Designing a helical binder for a charged peroxiredoxin surface

A surface that mixes lysines and arginines with exposed nonpolar side chains and threonine hydroxyls poses a chemical problem: a binder must cover the nonpolar parts while replacing the water it strips from the polar ones. The site here belonged to a thioredoxin-dependent peroxiredoxin from a Chitinophagaceae bacterium, and its partner was an 88-residue helical minibinder. All structures and effects on binding were computed, not measured.

Target sequence: MLEAGDKVPMFKGIDQNGNVFDYRDHKQKKIIIFFFPKSMTPTCTTQACNLRDNYKELHKRGFTLIGISPDGSELQQKFIKTYKLPYTLISDSDAKIMNRFGVWGEKQLYGRKYEGVHRTTFVIEGRKIMHVFKRPRNKMHSEEIMAVIDNRS

Starting binder sequence: GKSEEFEELLEKMAKAKDNEDKKDILREFLEFQWMYMEKKYEKDPDGEDGKKYKSKINFFKEQLDILEDVENEDEIEEILKEIAKKMQ

The predicted pose of the binder on its target:
């Protein structure tokens, strides 16, 4: 898994509208990337809605929010529409982005082994990772993010 | 009674390193159970078992909410007891 101080790798993905997102165009910006397992589930919904409710405060601090999951764009569109999410979701169905960040790994669910995403959030400035949340507090995620942002020099 | 999924949960919980690991294990279990019941409910929402599926959906959703605030082993054990009762 990438850590604080590491460079963000170059990556491309498809957003919820079918448009290409290319991190090269964003490498000088302040970005929060949150990796989540599956749209529309209770835990992911709690996290996404907390981030939505505080999106303007994160934006005032200069940060863009990007969610990345293995879901296809259709399910991500449903997630955005259902919960009125104001930020970009990127489909990483082949796990290329998640593997580059080191957040993709083996999981086991009821006798079935599969690979999946570990819920992880990166706070990024100018291509540098400033902080990593390996166990986000989904009900207070925007608050813990803002605390880190507000306490940096 | 016994279910293969609940026995696997208990085995994983017994091997957990700490309470944060136990919470991760519980979260994965509860989310799987939620998804499974949602799929069953979607196929037959007005059927005889529809109320039963909806009850389980709401239960797993509530336990996931409680789990977000859990800080100690006694709270973890309480969630396990509630799961055991619901899966009887």
């Amino acid at each position: 898994m990438l850590e604080a101080g590491d460079k963000v790798p170059m990556f491309k993905g498809i957003d919820q509208n079918g448009n290409v997102f290319d991190y090269r165009d964003h490498k000088q910006k302040k970005i929060i990337i949150f990796f989540f397992p599956k749209s529309m589930t209770p835990t992911c919904t709690t996290q996404a809605c907390n981030l939505r409710d505080n999106y303007k405060e994160l934006h005032k601090r200069g940060f863009t929010l990007i969610g990345i999951s293995p879901d296809g764009s259709e399910l991500q569109q449903k997630f955005i529409k259902t919960y009125k999410l104001p930020y970009t979701l990127i489909s990483d169905s082949d796990a290329k982005i998640m593997n580059r960040f080191g957040v993709w790994g083996e999981k086991q669910l009821y006798g079935r082994k599969y690979e999946g995403v570990h819920r992880t959030t990166f706070v990024i400035e100018g291509r540098k990772i400033m902080h990593v949340f390996k166990r986000p507090r989904n009900k207070m995620h925007s608050e813990e993010i803002m605390a880190v942002i507000d306490n940096r020099s | 009674g016994k279910s293969e999924e609940f026995e696997e949960l208990l085995e994983k919980m017994a091997k957990a390193k700490d309470n944060e690991d136990k919470k991760d294990i519980l979260r994965e279990f509860l989310e799987f159970q939620w998804m499974y019941m949602e799929k069953k409910y979607e196929k037959d929402p007005d059927g005889e078992d529809g109320k039963k599926y909806k009850s389980k959906i709401n239960f797993f959703k509530e336990q996931l909410d409680i789990l977000e605030d859990v800080e100690n082993e006694d709270e973890i054990e309480e969630i396990l007891k509630e799961i055991a009762k619901k899966m009887q």

Each variant carried one or more swaps in the binder and was compared with the baseline, the best design up to that point.

The first variant combined E28K, F32Y and K61M. In binder helix 2, E28 grazed target K107, Q108 and L109, and F32 lay against target L109 and Y110; K61 in helix 3 touched target P42. The sequence containing these swaps was predicted to bind far more loosely. It could not be placed reliably on the target, though reversing a negative charge near a target lysine may have contributed.

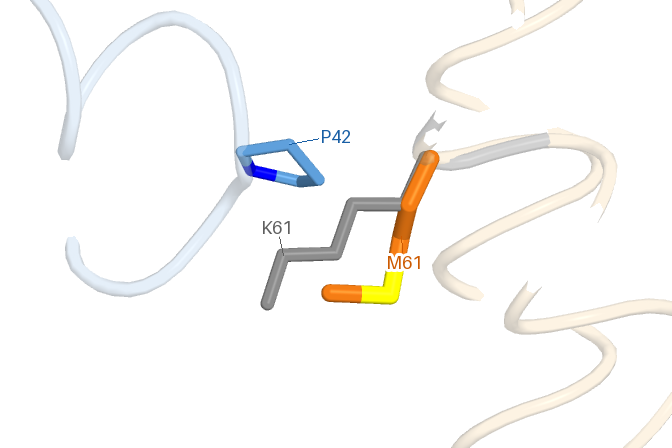
K61M beside target P42, overlaid on the baseline pose, with the old side chain gray, the new one orange and the target blue. In every panel, a dashed line is a polar contact in that particular model; some don't hold up in repeat predictions, and the text doesn't count them.

Next came F29V, D65W and E68Y. Binder F29 rested on target Y110, while in helix 3, D65 formed a salt bridge with target K139 and E68 hydrogen-bonded to target N138. For predicted binding, the combination was very harmful. No dependable pose emerged, plausibly because bulky aromatics could not replace carboxylates beside this polar loop.

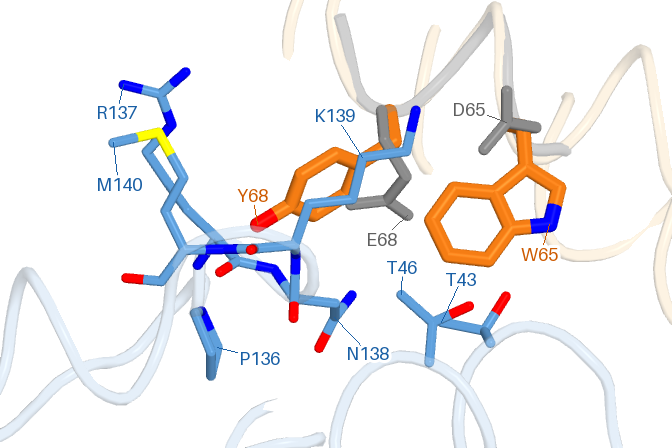
E68Y and D65W near target N138 and K139, overlaid on the baseline pose.

D21R, R27Y and F32P all fell in helix 2. Binder D21 paired with target R135, R27 brushed target T43, and F32 covered target L109 and Y110. Scoring these swaps suggested much poorer binding. The pose was uncertain, but charge repulsion and a proline disrupting the helix were both reasonable suspects.

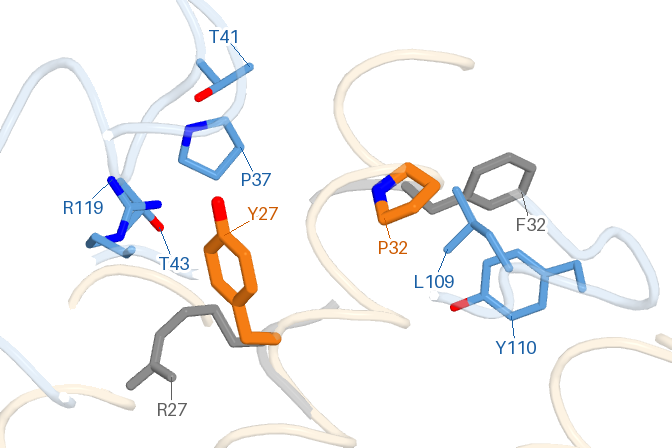
R27Y and F32P near target T43, L109 and Y110, overlaid on the baseline pose.

E5S, E20D and F29Y altered two binder residues touching target Y110, E5 and F29, and one touching target R135, E20. This sequence was predicted to bind about as tightly as the baseline and was not kept. Each new side chain retained its partner, which probably explained the tolerance.

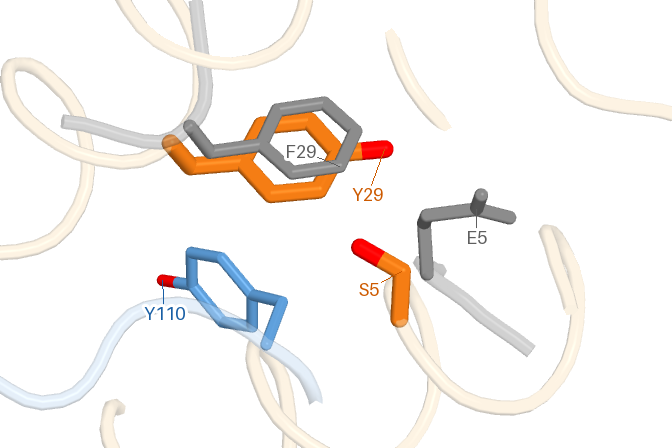
E5S and F29Y beside target Y110.

E20D was then combined with M35R and E68K. Binder E20 lay against target R135, M35 against target K38, and E68 against target N138 and K139. For modelled binding, the set was severely harmful. No trustworthy pose was found; two new positive charges facing target lysines may have been repelled.

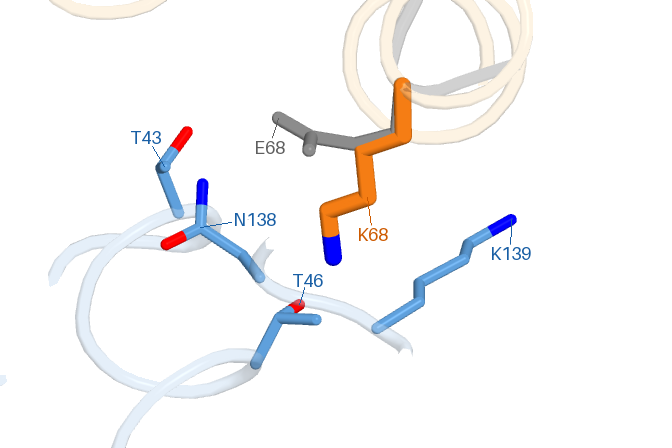
E68K near target N138 and K139, overlaid on the baseline pose.

Another variant carried E28P, L64I and E68F. Binder E28 skimmed the target strand around Q108, L64 touched target P42, and E68 bonded to target N138. Scoring suggested far poorer binding. With no reliable pose, the cause remained open, although proline could have distorted helix 2 and phenylalanine lacked glutamate's hydrogen-bonding oxygens.

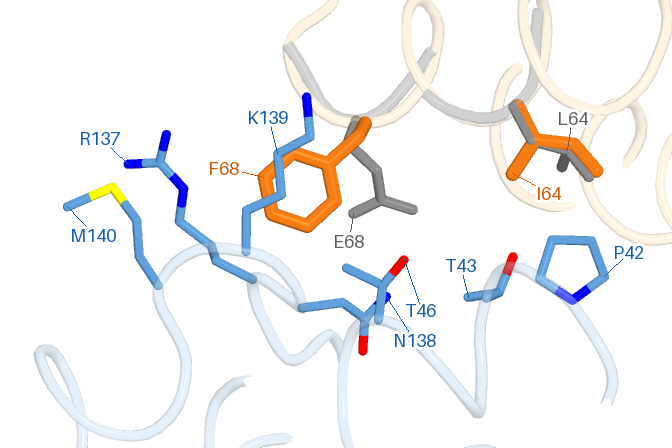
E68F and L64I near target P42, N138 and K139, overlaid on the baseline pose.

E20D, E31N and F32A shortened three helix 2 side chains. Binder E20 touched target R135, E31 hydrogen-bonded to target T43, and F32 met target L109 and Y110. The sequence was predicted to bind with roughly unchanged tightness, so the baseline stayed. It adopted a different pose in which none of the new residues held a steady contact, so the tie said little about their roles in the original arrangement.

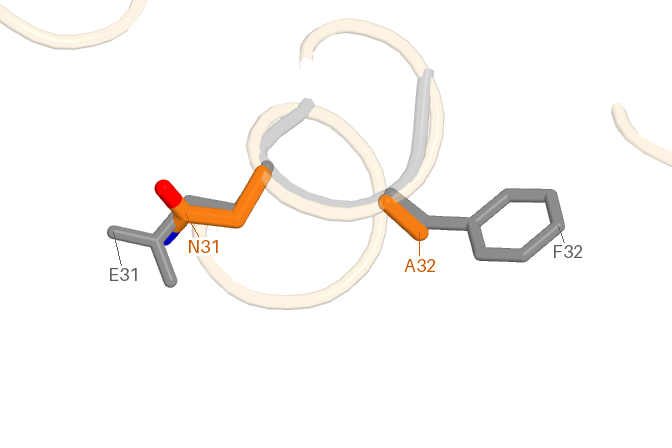
E31N and F32A, with the old binder overlaid on the new pose and no target residue near enough to draw.

K12Q, F32W and L64A spanned three helices. Binder K12 in helix 1 bonded to the backbone of target Q108, F32 lay on target L109 and Y110, and L64 on target P42. For predicted binding, the swaps were essentially inconsequential and were dropped. Binder W32 still met target L109, while Q12 and A64 made only glancing contact. Binder E28 gained a salt bridge to target K107 and R27 settled against target T43, perhaps offsetting losses that included the bond from binder E8 to target G111.

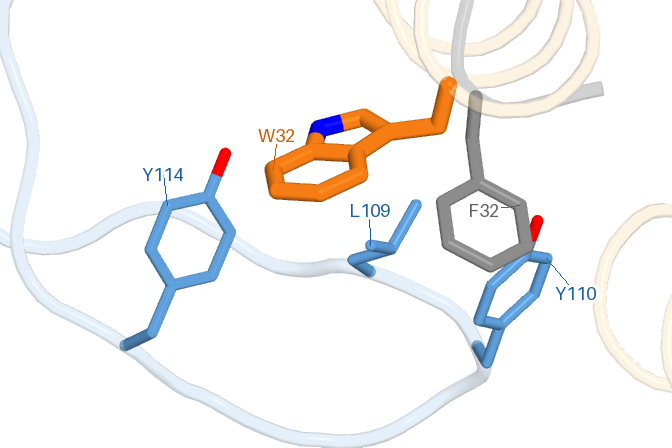
F32W beside target L109, Y110 and Y114.

K12R, D65S and E68V replaced the binder's polar partners for target Q108, K139 and N138, respectively. Scoring this variant suggested much poorer binding. Its placement was unresolved, but losing two negative charges beside target K139 offered a likely reason.

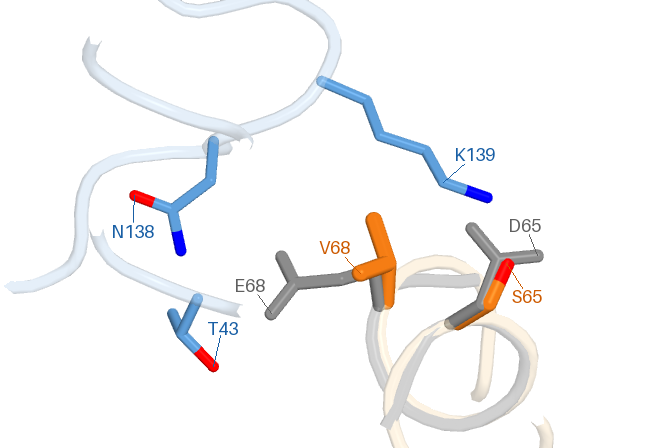
E68V and D65S near target T43, N138 and K139, overlaid on the baseline pose.

R27A, D65G and D69E followed. Binder R27 lightly touched target T43, and D65 and D69 both formed salt bridges with target K139. The sequence containing them was expected to bind far more loosely. It had no convincing pose. Glycine removed a charge and may have loosened helix 3, though its effect was not isolated.

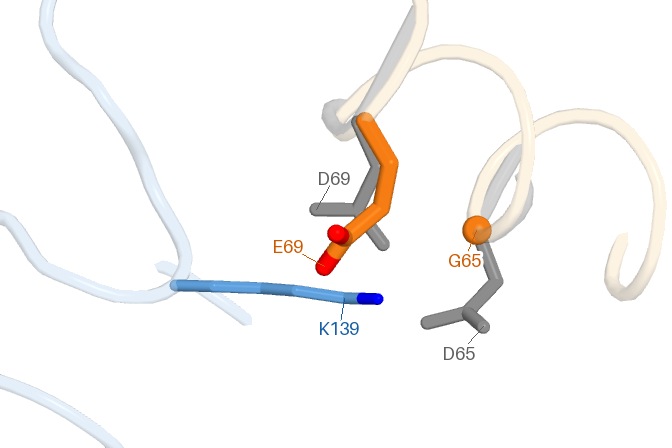
D65G and D69E near target K139, overlaid on the baseline pose.

K12D alone reversed the charge of the helix 1 residue bonded to the backbone of target Q108. For predicted binding, it was beneficial, and this variant became the baseline. D12 only grazed target Q108 through G111, while binder E28 gained a salt bridge with target K107 and binder E8 lost its bond to target G111. The same exchange had accompanied K12Q without a net gain, so contacts did not fully explain the result. A negative charge may simply have suited this positively charged site.

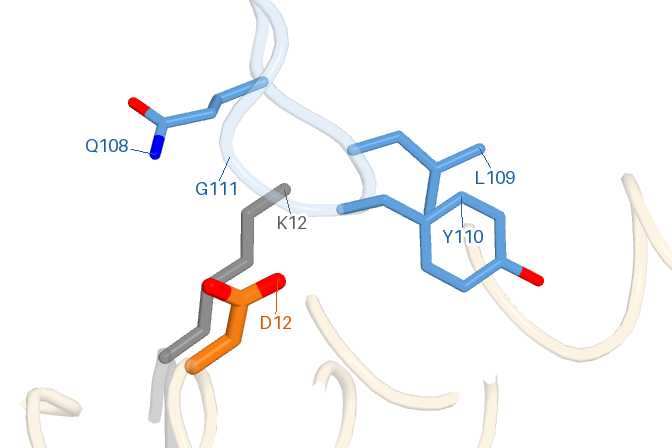
K12D beside target Q108, L109, Y110 and G111.

On the baseline now carrying D12, Q33E changed a helix 2 amide that hydrogen-bonded to target Y110. Scoring Q33E suggested poorer binding, and it was set aside. The hydrogen bond survived, so the penalty may have come from partly removing a charged group from water without a positive partner.

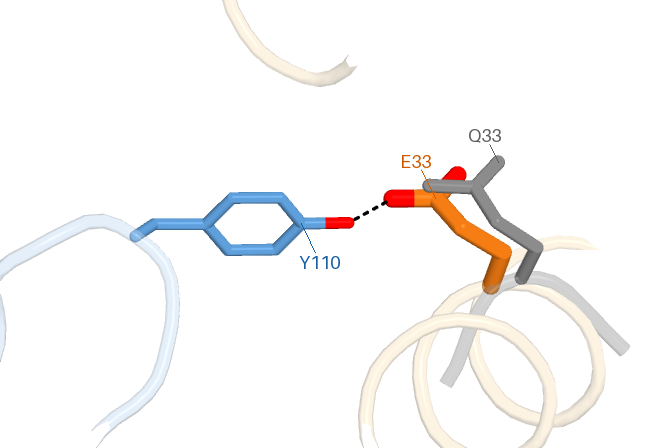
Q33E beside target Y110.

D21Y, D24Q and L64Y replaced two binder aspartates paired with target R135 and the leucine on target P42. This sequence was predicted to bind much more loosely. In a shifted pose, Y21 lay against target R135 and R137, Q24 bonded to the backbone of target P136 and N138, and Y64 stayed on target P42. Binder D18 gained a salt bridge to target R137, but those to target R135 and K107 disappeared. The new contacts apparently could not repay those losses.

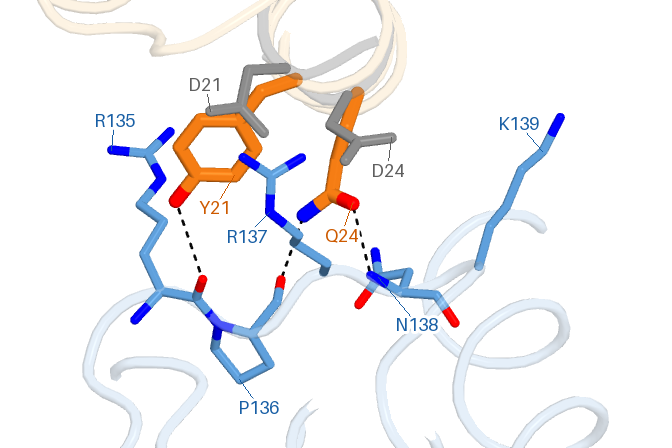
D24Q and D21Y near target R135 through K139, with the old binder overlaid on the new pose.

D65Y, E68L and D69Y exchanged three helix 3 acids for uncharged side chains. Binder D65 and D69 formed salt bridges with target K139, while E68 lay against that lysine and hydrogen-bonded to the side chain and backbone of target N138. For predicted binding, the swaps were very harmful, and the baseline stayed. The variant could not be positioned with confidence, perhaps because target K139 had lost its charge partners and target N138 its hydrogen bonds.

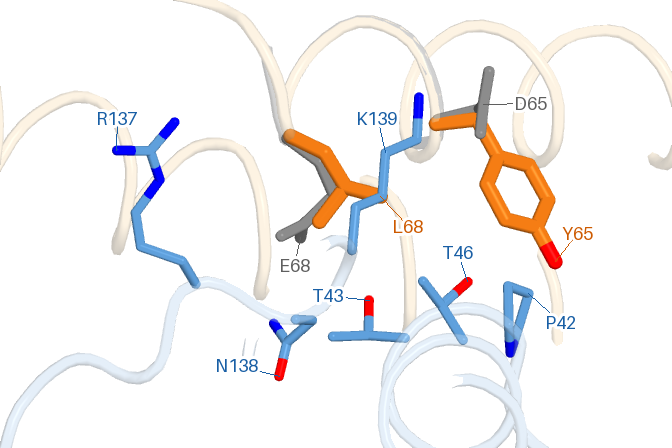
E68L and D65Y near target R137, N138 and K139, overlaid on the baseline pose.

E5R, R27K and E31D were tried together. In the baseline, binder E5 touched target Y110, R27 rested on target T43, and E31 hydrogen-bonded to target T41 and T43. Scoring the set predicted far better binding, and all three swaps were kept. R5 and K27 retained their partners, while D31 nestled against both threonines and bonded to the side chain and backbone of target T43. Binder W34 gained contact with target M40 and L64 with target T43, although F32 left target Y110 and D69 kept only its salt bridge to target K139. The shorter acid may have let the helices sit closer, but no single swap could be credited.

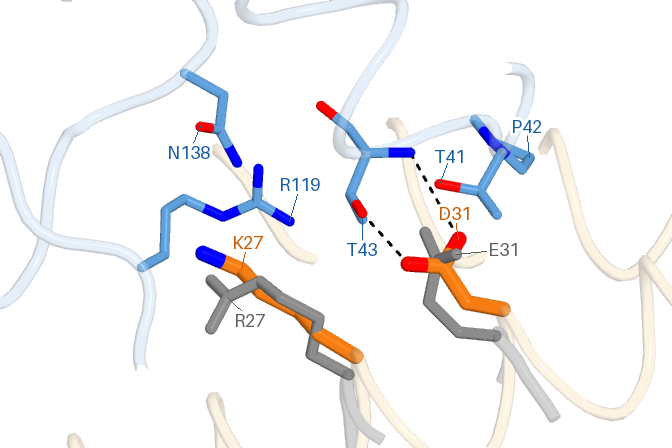
E31D and R27K near target T41, P42 and T43.

The best design overall therefore carried E5R, K12D, R27K and E31D, and was predicted to bind far better than the start. In its confidently modelled interface, binder D12 lay against target Q108 and hydrogen-bonded to the backbone of target Y110 and G111.

Final binder sequence: GKSERFEELLEDMAKAKDNEDKKDILKEFLDFQWMYMEKKYEKDPDGEDGKKYKSKINFFKEQLDILEDVENEDEIEEILKEIAKKMQ

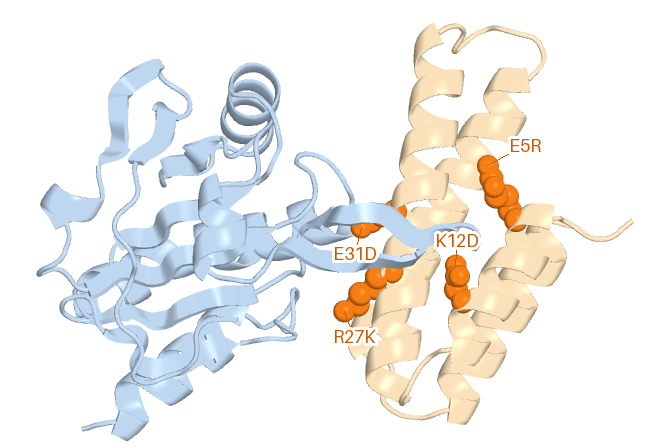
The whole final complex, with the target pale blue, the binder pale orange and side chains differing from the start as orange spheres.

The predictions favored acidic binder residues facing the target's positive charges: D21 and D24 at target R135, E28 at target K107, and D65, E68 and D69 around target N138 and K139. They also favored aspartate at binder position 12, neutral glutamine over glutamate at 33, and D31 together with R5 and K27. Nonpolar side chains supplied packing, with binder F29 and F32 on target Y110 and L109, and W34, M35 and L64 along the target stretch from K38 to T43. Binder positions 29, 32 and 64 tolerated some variation.

The changes to avoid, according to the predictions, were removing the acids facing target R135 or K139, placing positive charges opposite the target's own, and putting proline in helix 2. Every variant that replaced binder D21, D65 or E68 fared far worse, although each carried other swaps, so these warnings applied more firmly to the combinations than to any one residue.